Replacing residues in a 67-residue binder against a DUF2218 domain-containing protein

The target is a DUF2218 domain-containing protein from Caulobacteraceae; the sequence shown may be one domain of it.

Target sequence: MPETLARVPTQHAARYLQQLCKHWAHRFEVDFTPDHAVVALPEARLTLNAFPDALEILVQGESLDGVLRMRDVVQSHVDGFAFREAPLKFAWRRRQDNGAE

Starting binder sequence: TPPLTQEELDRAREVLGAVPATPEQRAAIDSWLDRAQAAIDAGETDPKIYGALDDEYANLKDAALPI

Co-folded model of the target and the binder:
């Protein structure tokens, strides 16, 4: 499965996680705790992990194009909520599904 | 919550200006921008006031986005 991930340095990761999850809870299936979330986006599964010094973001889906579209949506939303410190540094890494046949 | 800087407000104005908003949502955005500017101009330092402004910003952004 195509995927992309980022570790975004910030002292406010839990705040952004909560803001994203509250935003999407009215629109998609969202399960979240103060430091972990899974969101069913239209073309990808989003996983968030909040650490004291970073927000980790994983976007997984069946097509690379869908994953990249949802990646751009997530980045835009996080930067918007993070208006005090944007632009954040995402440094997205891509991975192909190693188990794909 | 630290006081809002002018640079941060200018960025918030840019973000909220790009949002596809109804006239009612646009009015709420304009009201927030005016109140945030007034706090900066008054030299406001109360962290609760800036915390409330930050919370309202997030709600305004949330309400106006289609996804």
């Amino acid at each position: 499965m195509p995927e992309t991930l980022a570790r975004v340095p910030t002292q406010h990761a839990a705040r952004y996680l909560q803001q994203l999850c509250k935003h999407w809870a009215h629109r998609f299936e969202v399960d979240f705790t103060p430091d972990h979330a899974v969101v069913a986006l239209p073309e990808a599964r989003l996983t968030l992990n909040a650490f004291p010094d970073a927000l980790e973001i994983l976007v997984q889906g069946e097509s690379l194009d869908g994953v990249l579209r949802m990646r751009d949506v997530v980045q835009s939303h996080v930067d918007g909520f993070a208006f005090r410190e944007a632009p954040l540094k995402f440094a997205w890494r891509r991975r192909q599904d190693n188990g794909a046949e | 919550t630290p006081p809002l800087t002018q640079e941060e407000l200018d960025r918030a104005r840019e973000v909220l200006g790009a949002v596809p908003a109804t006239p009612e949502q646009r009015a709420a955005i304009d009201s927030w921008l005016d109140r945030a500017q007034a706090a900066i101009d008054a030299g406001e330092t109360d962290p609760k006031i800036y915390g409330a402004l930050d919370d309202e910003y997030a709600n305004l952004k949330d309400a106006a986005l289609p996804i």

Every structure and every binding effect described here is computed, not measured in a laboratory.

The first round makes the replacement E8W in the binder's first helix, and the variant is expected to be a much weaker binder than the starting design. In that design, E8 lies against the target's R84 and forms a salt bridge with it. For W8 the modelling settles on no reliable placement, so there are no new contacts to read. A likely reason for the drop is charge: tryptophan is large and aromatic, but it cannot supply the negative partner that R84 had. The starting design remains the working design.

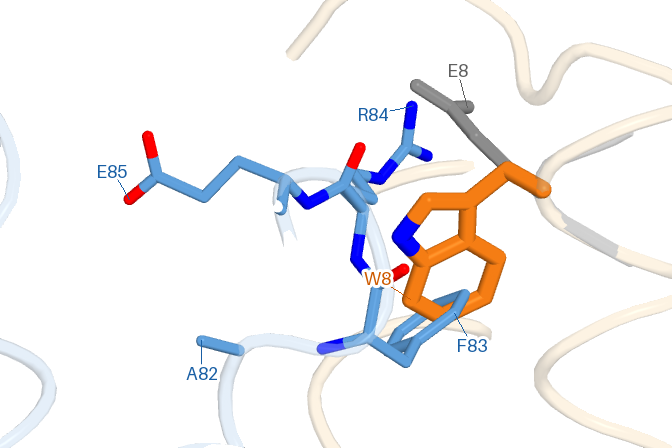
Close-up of E8W laid onto the earlier design's pose, with the old side chain in gray, the new one in orange and the target's A82, F83, R84 and E85 in blue. Dashes in these pictures mark polar contacts in a single prediction; the text counts only contacts that most of the models share.

Next comes A12R, also in helix 1. Its predicted binding is far weaker than that of the working design, which stays as it was. A12 is a small residue resting against the target's F83. Once again the variant has no dependable modelled position, so what R12 would touch is unknown. The probable trouble is that a long, positively charged side chain suits the space beside a phenylalanine much less well than a small, nonpolar one.

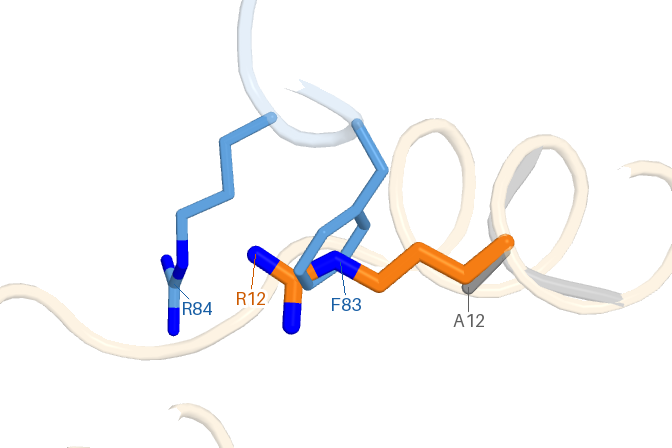
Close-up of A12R laid onto the earlier design's pose, near the target's F83 and R84.

The third round joins two replacements, L4K/E8D, one in the loop before helix 1 and one within the helix. The pair scores far below the working design in the predictions and is not carried forward. Beforehand, L4 packs against the target's F83 and R84, while E8 holds its salt bridge with R84. The variant's placement is too uncertain to show which contacts survive. One plausible factor is that K4 brings a positive charge close to R84, which is positive too. E8D keeps the negative charge on a shorter side chain, and the round cannot say how much either replacement contributes.

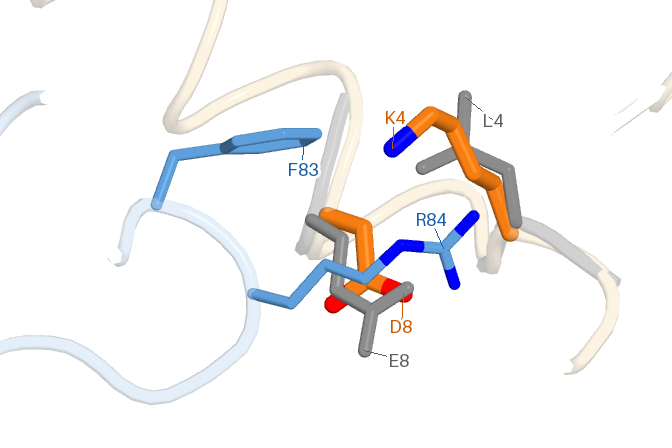
Close-up of L4K/E8D laid onto the earlier design's pose, with the target's F83 and R84.

In helix 3, the replacement D62S is made alone. The modelled interface improves by a large margin, and S62 becomes part of the working design. D62 had a salt bridge with the target's R27, a hydrogen bond to H23, and backbone hydrogen bonds to both residues. S62 gives up the salt bridge but keeps the hydrogen bonds and the contact with H23, and it now also touches F81. Elsewhere, the binder's K61 gains a hydrogen bond to the backbone of the target's H77. Losing a salt bridge would not usually be expected to help; perhaps a small, uncharged polar group sits more comfortably beside F81 than a carboxylate does. The contacts alone do not account for so large a gain.

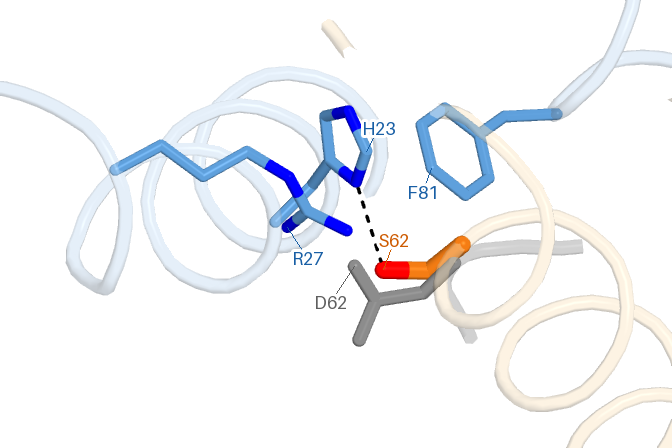
Close-up of D62S, with the target's H23, R27 and F81.

D54V follows, again in helix 3, and the variant is expected to bind far more weakly than the working design, so D54 is retained. D54 packs on the target's R84 and forms a salt bridge with it, as E8 does from the first helix. V54 turns to F83 instead, gaining a nonpolar contact but leaving R84 without one of its two acidic partners. The size of the drop suggests that this charge pairing matters more here than added greasy contact.

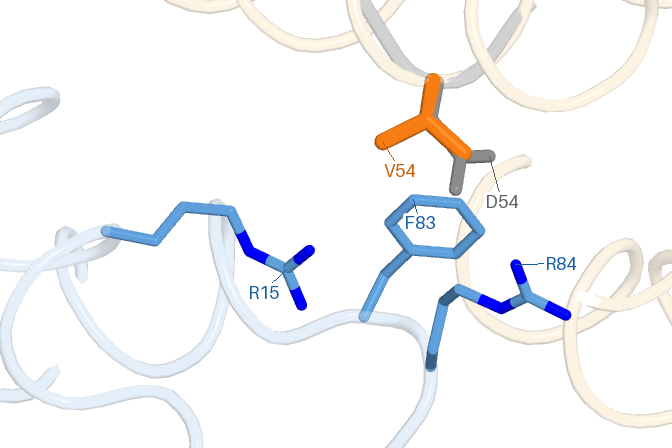
Close-up of D54V, with the target's R15, F83 and R84.

Position 12 is changed again, this time by A12D. Predicted binding is much weaker, and the working design keeps its alanine. A12 still rests on the target's F83 before the change; afterwards the model offers no trustworthy position for D12. Aspartate is far smaller than the arginine tried earlier and carries the opposite charge, yet it fares badly too. That points to charge of either sign being unwelcome beside this phenylalanine.

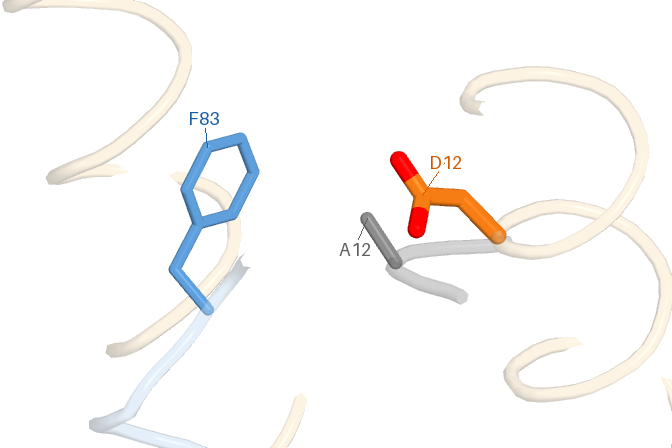
Close-up of A12D, with the target's F83.

The replacements L4N/E8I are made together, returning to two positions already altered as a pair. The modelled interface deteriorates greatly, and neither is kept. N4 exchanges packing on the target's F83 and R84 for a hydrogen bond to R84. I8 packs on both of those residues but has no charge to pair with R84. In addition, the binder's P3 loses its backbone hydrogen bond to R84, and K61 loses its bond to the backbone of H77. The missing salt bridge is a reasonable suspect, although the two replacements cannot be separated.

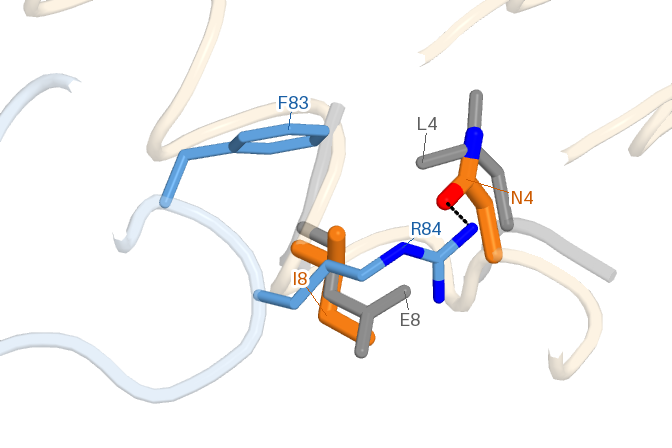
Close-up of L4N/E8I, with the target's F83 and R84.

K61S, near the end of helix 3, scores below the working design in the predictions, a plain loss but not among the most severe, and lysine stays. K61 hydrogen-bonds to the backbone of the target's H77 and packs on G80 and F81; S61 keeps only the contact with F81. The neighbors shift as well. Y57 and L65 move onto F81 and P66 gains a backbone hydrogen bond to H77, while A58 leaves F81 and both S62 and L65 lose their packing on H23. The weakened contact with H23 may explain part of the decline.

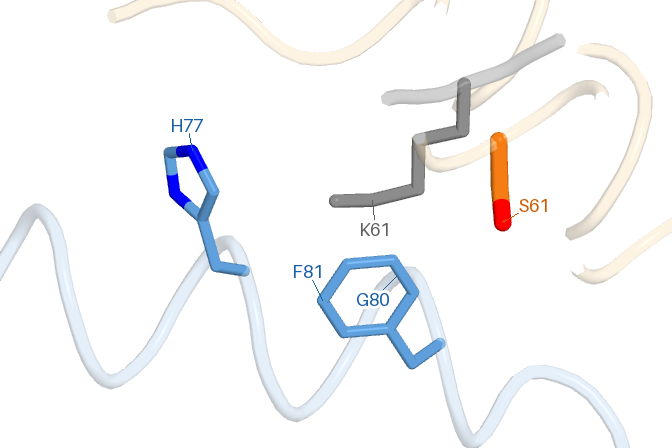
Close-up of K61S, with the target's H77, G80 and F81.

One turn earlier in the same helix, A58G is tested, and the variant is predicted to be a far weaker binder. The working design does not change. A58 packs on the target's F81, whereas G58 makes only marginal contact with F81 and Q19. Y57 picks up some packing on F81, but K61 loses its hydrogen bond to the backbone of H77. Glycine has no side chain to fill the space and tends to loosen a helix, either of which could contribute.

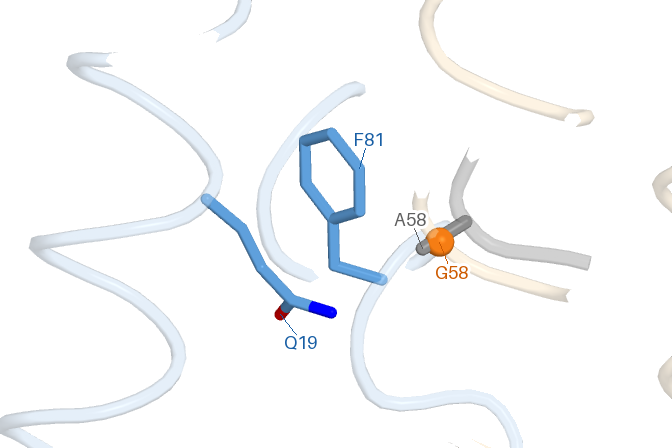
Close-up of A58G, with the target's Q19 and F81.

Y50F/L65R pairs a helix 3 position with one in the loop that follows. Together they are expected to give a much weaker binder, and both are dropped. Residue 50 lies at the fringe, grazing the target's R84 before and after. L65 has more to lose: it packs on H23 and H77 and makes a backbone hydrogen bond to R27. R65 instead has a backbone hydrogen bond to H23 and another hydrogen bond to S76, without the packing. K61 and I67 each lose a hydrogen bond too. A charged side chain is probably a poor stand-in for leucine here, though the round does not isolate L65R.

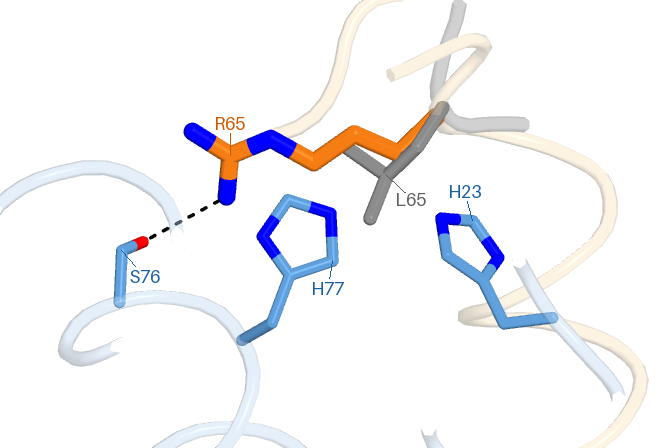
Close-up of the L65R part of Y50F/L65R, with the target's H23, S76 and H77.

In the loop at the start of the binder, P3E leaves predicted binding about the same, and the working design keeps P3. The residue's contribution is a backbone hydrogen bond to the target's R84, and E3 makes it as well. D54 no longer packs on R84, but this brings no clear penalty. Since the contact comes from the backbone, it is unsurprising that the side chain seems to matter little.

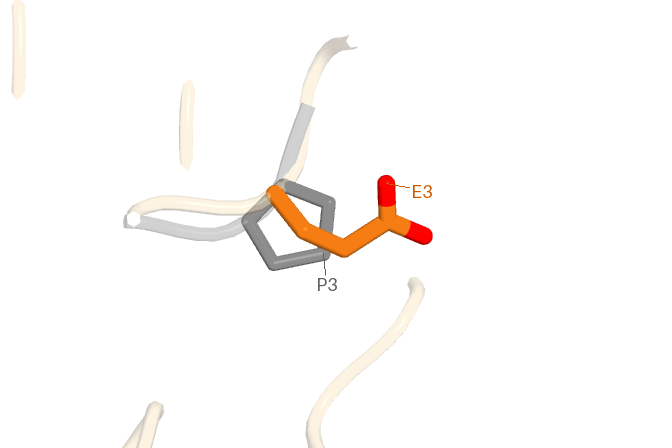
Close-up of P3E, where no target residue lies close enough to be drawn.

A12L/S62I places larger nonpolar side chains in helices 1 and 3. The variant scores far below the working design in the predictions, and neither replacement is adopted. L12 still packs on the target's F83. I62 packs on H23, H77 and F81 but has none of the hydrogen bonds that S62 made to H23 and R27. D55 and I67 gain contacts, while L4 and R11 come away from F83 and E8 no longer packs on R84. Added bulk may be pushing the first helix out of place, but the effect cannot be assigned to one replacement.

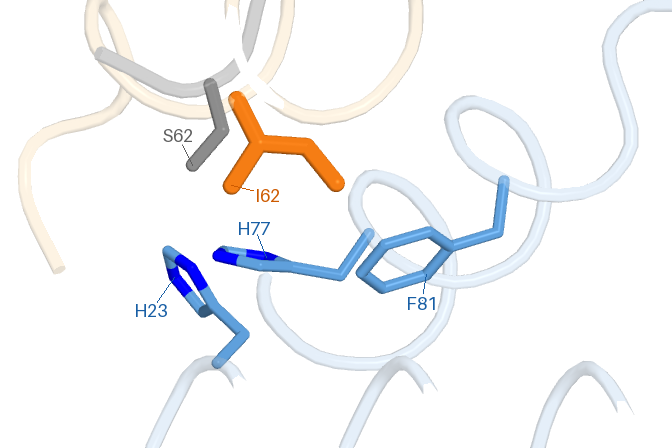
Close-up of the S62I part of A12L/S62I, the old binder laid onto the new pose, with the target's H23, H77 and F81.

At the binder's last residue, I67E causes the modelled interface to deteriorate sharply, so I67 remains. The isoleucine packs on the target's F28, and its backbone hydrogen-bonds to H23, W24 and H77. E67 packs on R27 instead, and those contacts disappear. A58, K61 and S62 each lose a contact as well. Although R27 is a positive neighbor, the negative charge does not compensate, probably because this end of the binder relies on a nonpolar side chain.

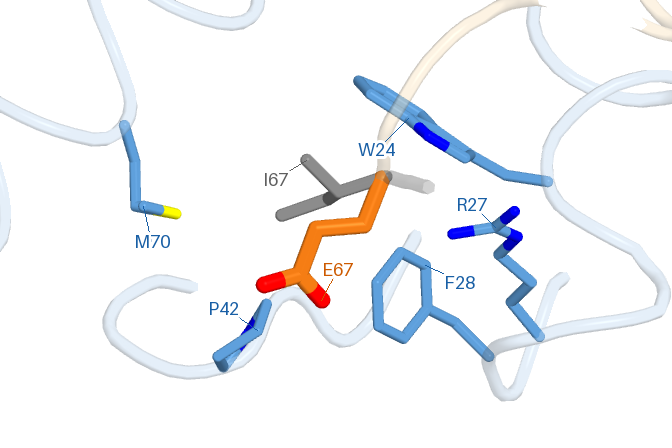
Close-up of I67E, with the target's W24, R27, F28, P42 and M70.

A58V/K61N alters two neighboring positions in helix 3. Predicted binding is stronger, a clear improvement, and both V58 and N61 join S62 in the working design. V58 packs on the target's Q19 as well as F81, where A58 reached only F81. N61 gives up lysine's hydrogen bond to the backbone of H77 and now only grazes G80 and F81. At the binder's end, I67 gains a backbone hydrogen bond to R27 and packing on V73. The fuller nonpolar contact at position 58 is a likely source of the gain, but the two replacements were never tested apart.

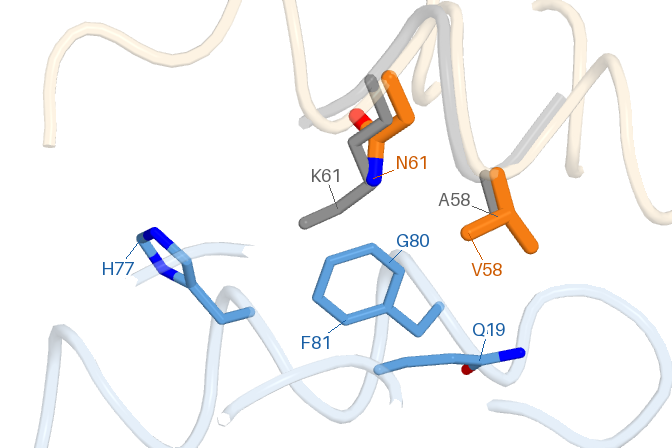
Close-up of A58V/K61N, with the target's Q19, H77, G80 and F81.

D54W revisits the acidic position in helix 3, and the result is expected to be a weaker binder, by a plain margin. D54 is kept. W54 gains a broad set of contacts, packing on the target's H12, R15, F83 and R84 and hydrogen-bonding to the backbone of F81, while D55 forms a salt bridge with R15. The salt bridge between D54 and R84 is gone, however, and L65 loses its backbone hydrogen bond to R27. As with valine, more contact at this position does not appear to make up for the missing charge.

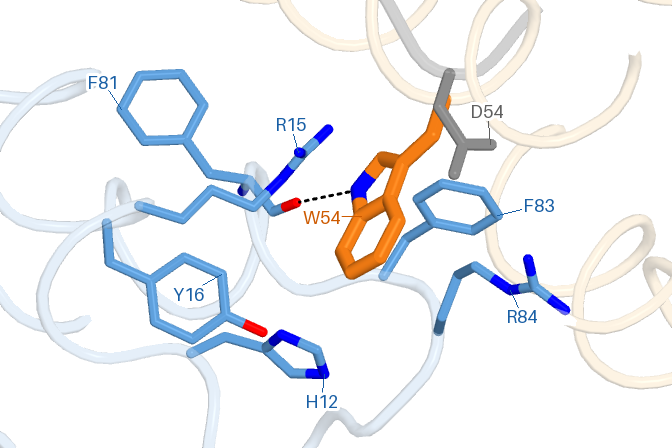
Close-up of D54W, with the target's H12, R15, Y16, F81, F83 and R84.

L65F exchanges one nonpolar side chain for a larger, aromatic one in the loop after helix 3. Predicted binding falls steeply, and L65 stays. F65 still packs on the target's H23 and H77, but the backbone hydrogen bond to R27 is lost. Farther away, R11 leaves F83, V15 leaves G80 and D54 no longer packs on R84. Greasiness is preserved, so the extra size is the likelier problem.

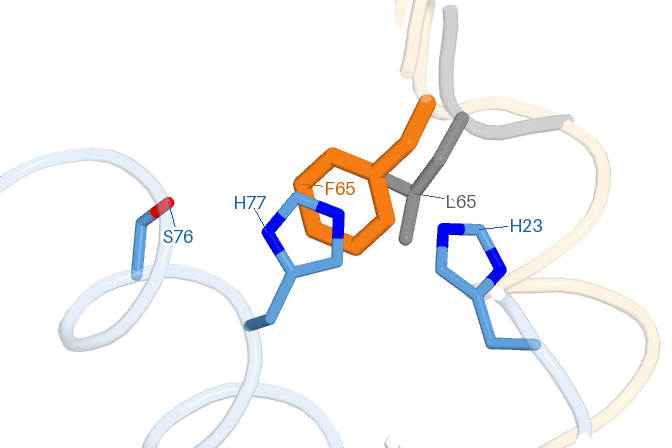
Close-up of L65F, with the target's H23, S76 and H77.

Y57F removes a single hydroxyl group in helix 3, and the variant is predicted to bind about as well as the working design, which is left unchanged. Y57 hydrogen-bonds to the backbone of the target's G80 and packs on G80 and F83; F57 keeps only the packing on F83. Meanwhile N61 packs on F81 and S62 gains a backbone hydrogen bond to R27. These small gains may offset the lost hydrogen bond.

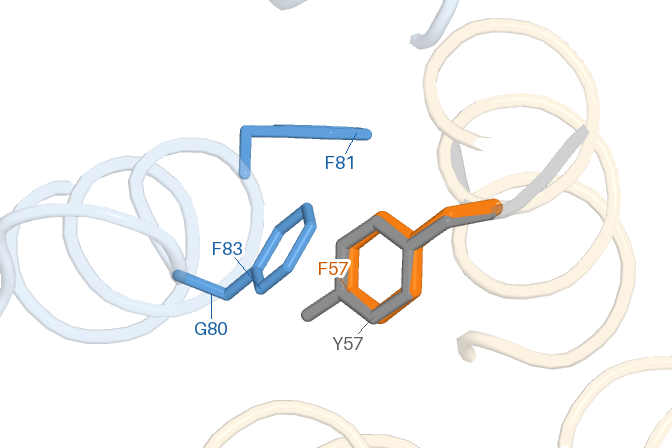
Close-up of Y57F, with the target's G80, F81 and F83.

The best design overall is therefore the one carrying D62S and A58V/K61N, and it is predicted to bind far more strongly than the starting design.

Final binder sequence: TPPLTQEELDRAREVLGAVPATPEQRAAIDSWLDRAQAAIDAGETDPKIYGALDDEYVNLNSAALPI

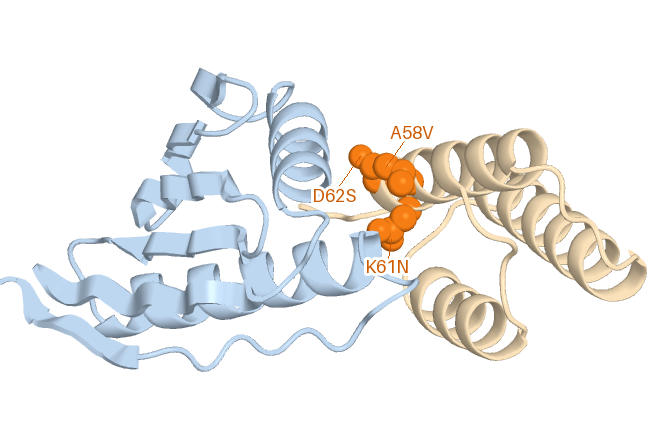
The whole final complex, target in pale blue and binder in pale orange, with the side chains that differ from the start as orange spheres.

What this target wants from a binder, as far as the predictions show, begins with R84. They favor acidic side chains at positions 8 and 54, where E8 and D54 both form salt bridges with it. Neither valine nor tryptophan replaces D54 well, and no replacement at position 8 holds up, although two of the three came with changes at L4. Beside F83, they favor a small, nonpolar residue at position 12 and disfavor charge of either sign; leucine there was tried only alongside S62I, so its own effect is unknown. L4 also packs on F83 and R84, and is best left alone until it is tested separately.

Around H23 and F81, the predictions favor a small, uncharged polar residue at position 62, with serine well ahead of aspartate. Position 58 appears to want a modest nonpolar side chain: glycine is much worse than alanine, and valine appears in the best design, though only together with N61. Position 61 is less settled, since serine alone weakens the prediction while asparagine is accepted beside V58.

At the binder's end, the predictions favor leucine at 65, with phenylalanine apparently too large and arginine doubtful, and a nonpolar residue such as isoleucine at 67, where glutamate is strongly disfavored. Positions 3 and 57 tolerate the single replacements tried. The broader lesson is to keep the acids facing R84, keep charge away from F83, and not to assume that more contact, or one more salt bridge, means a better binder.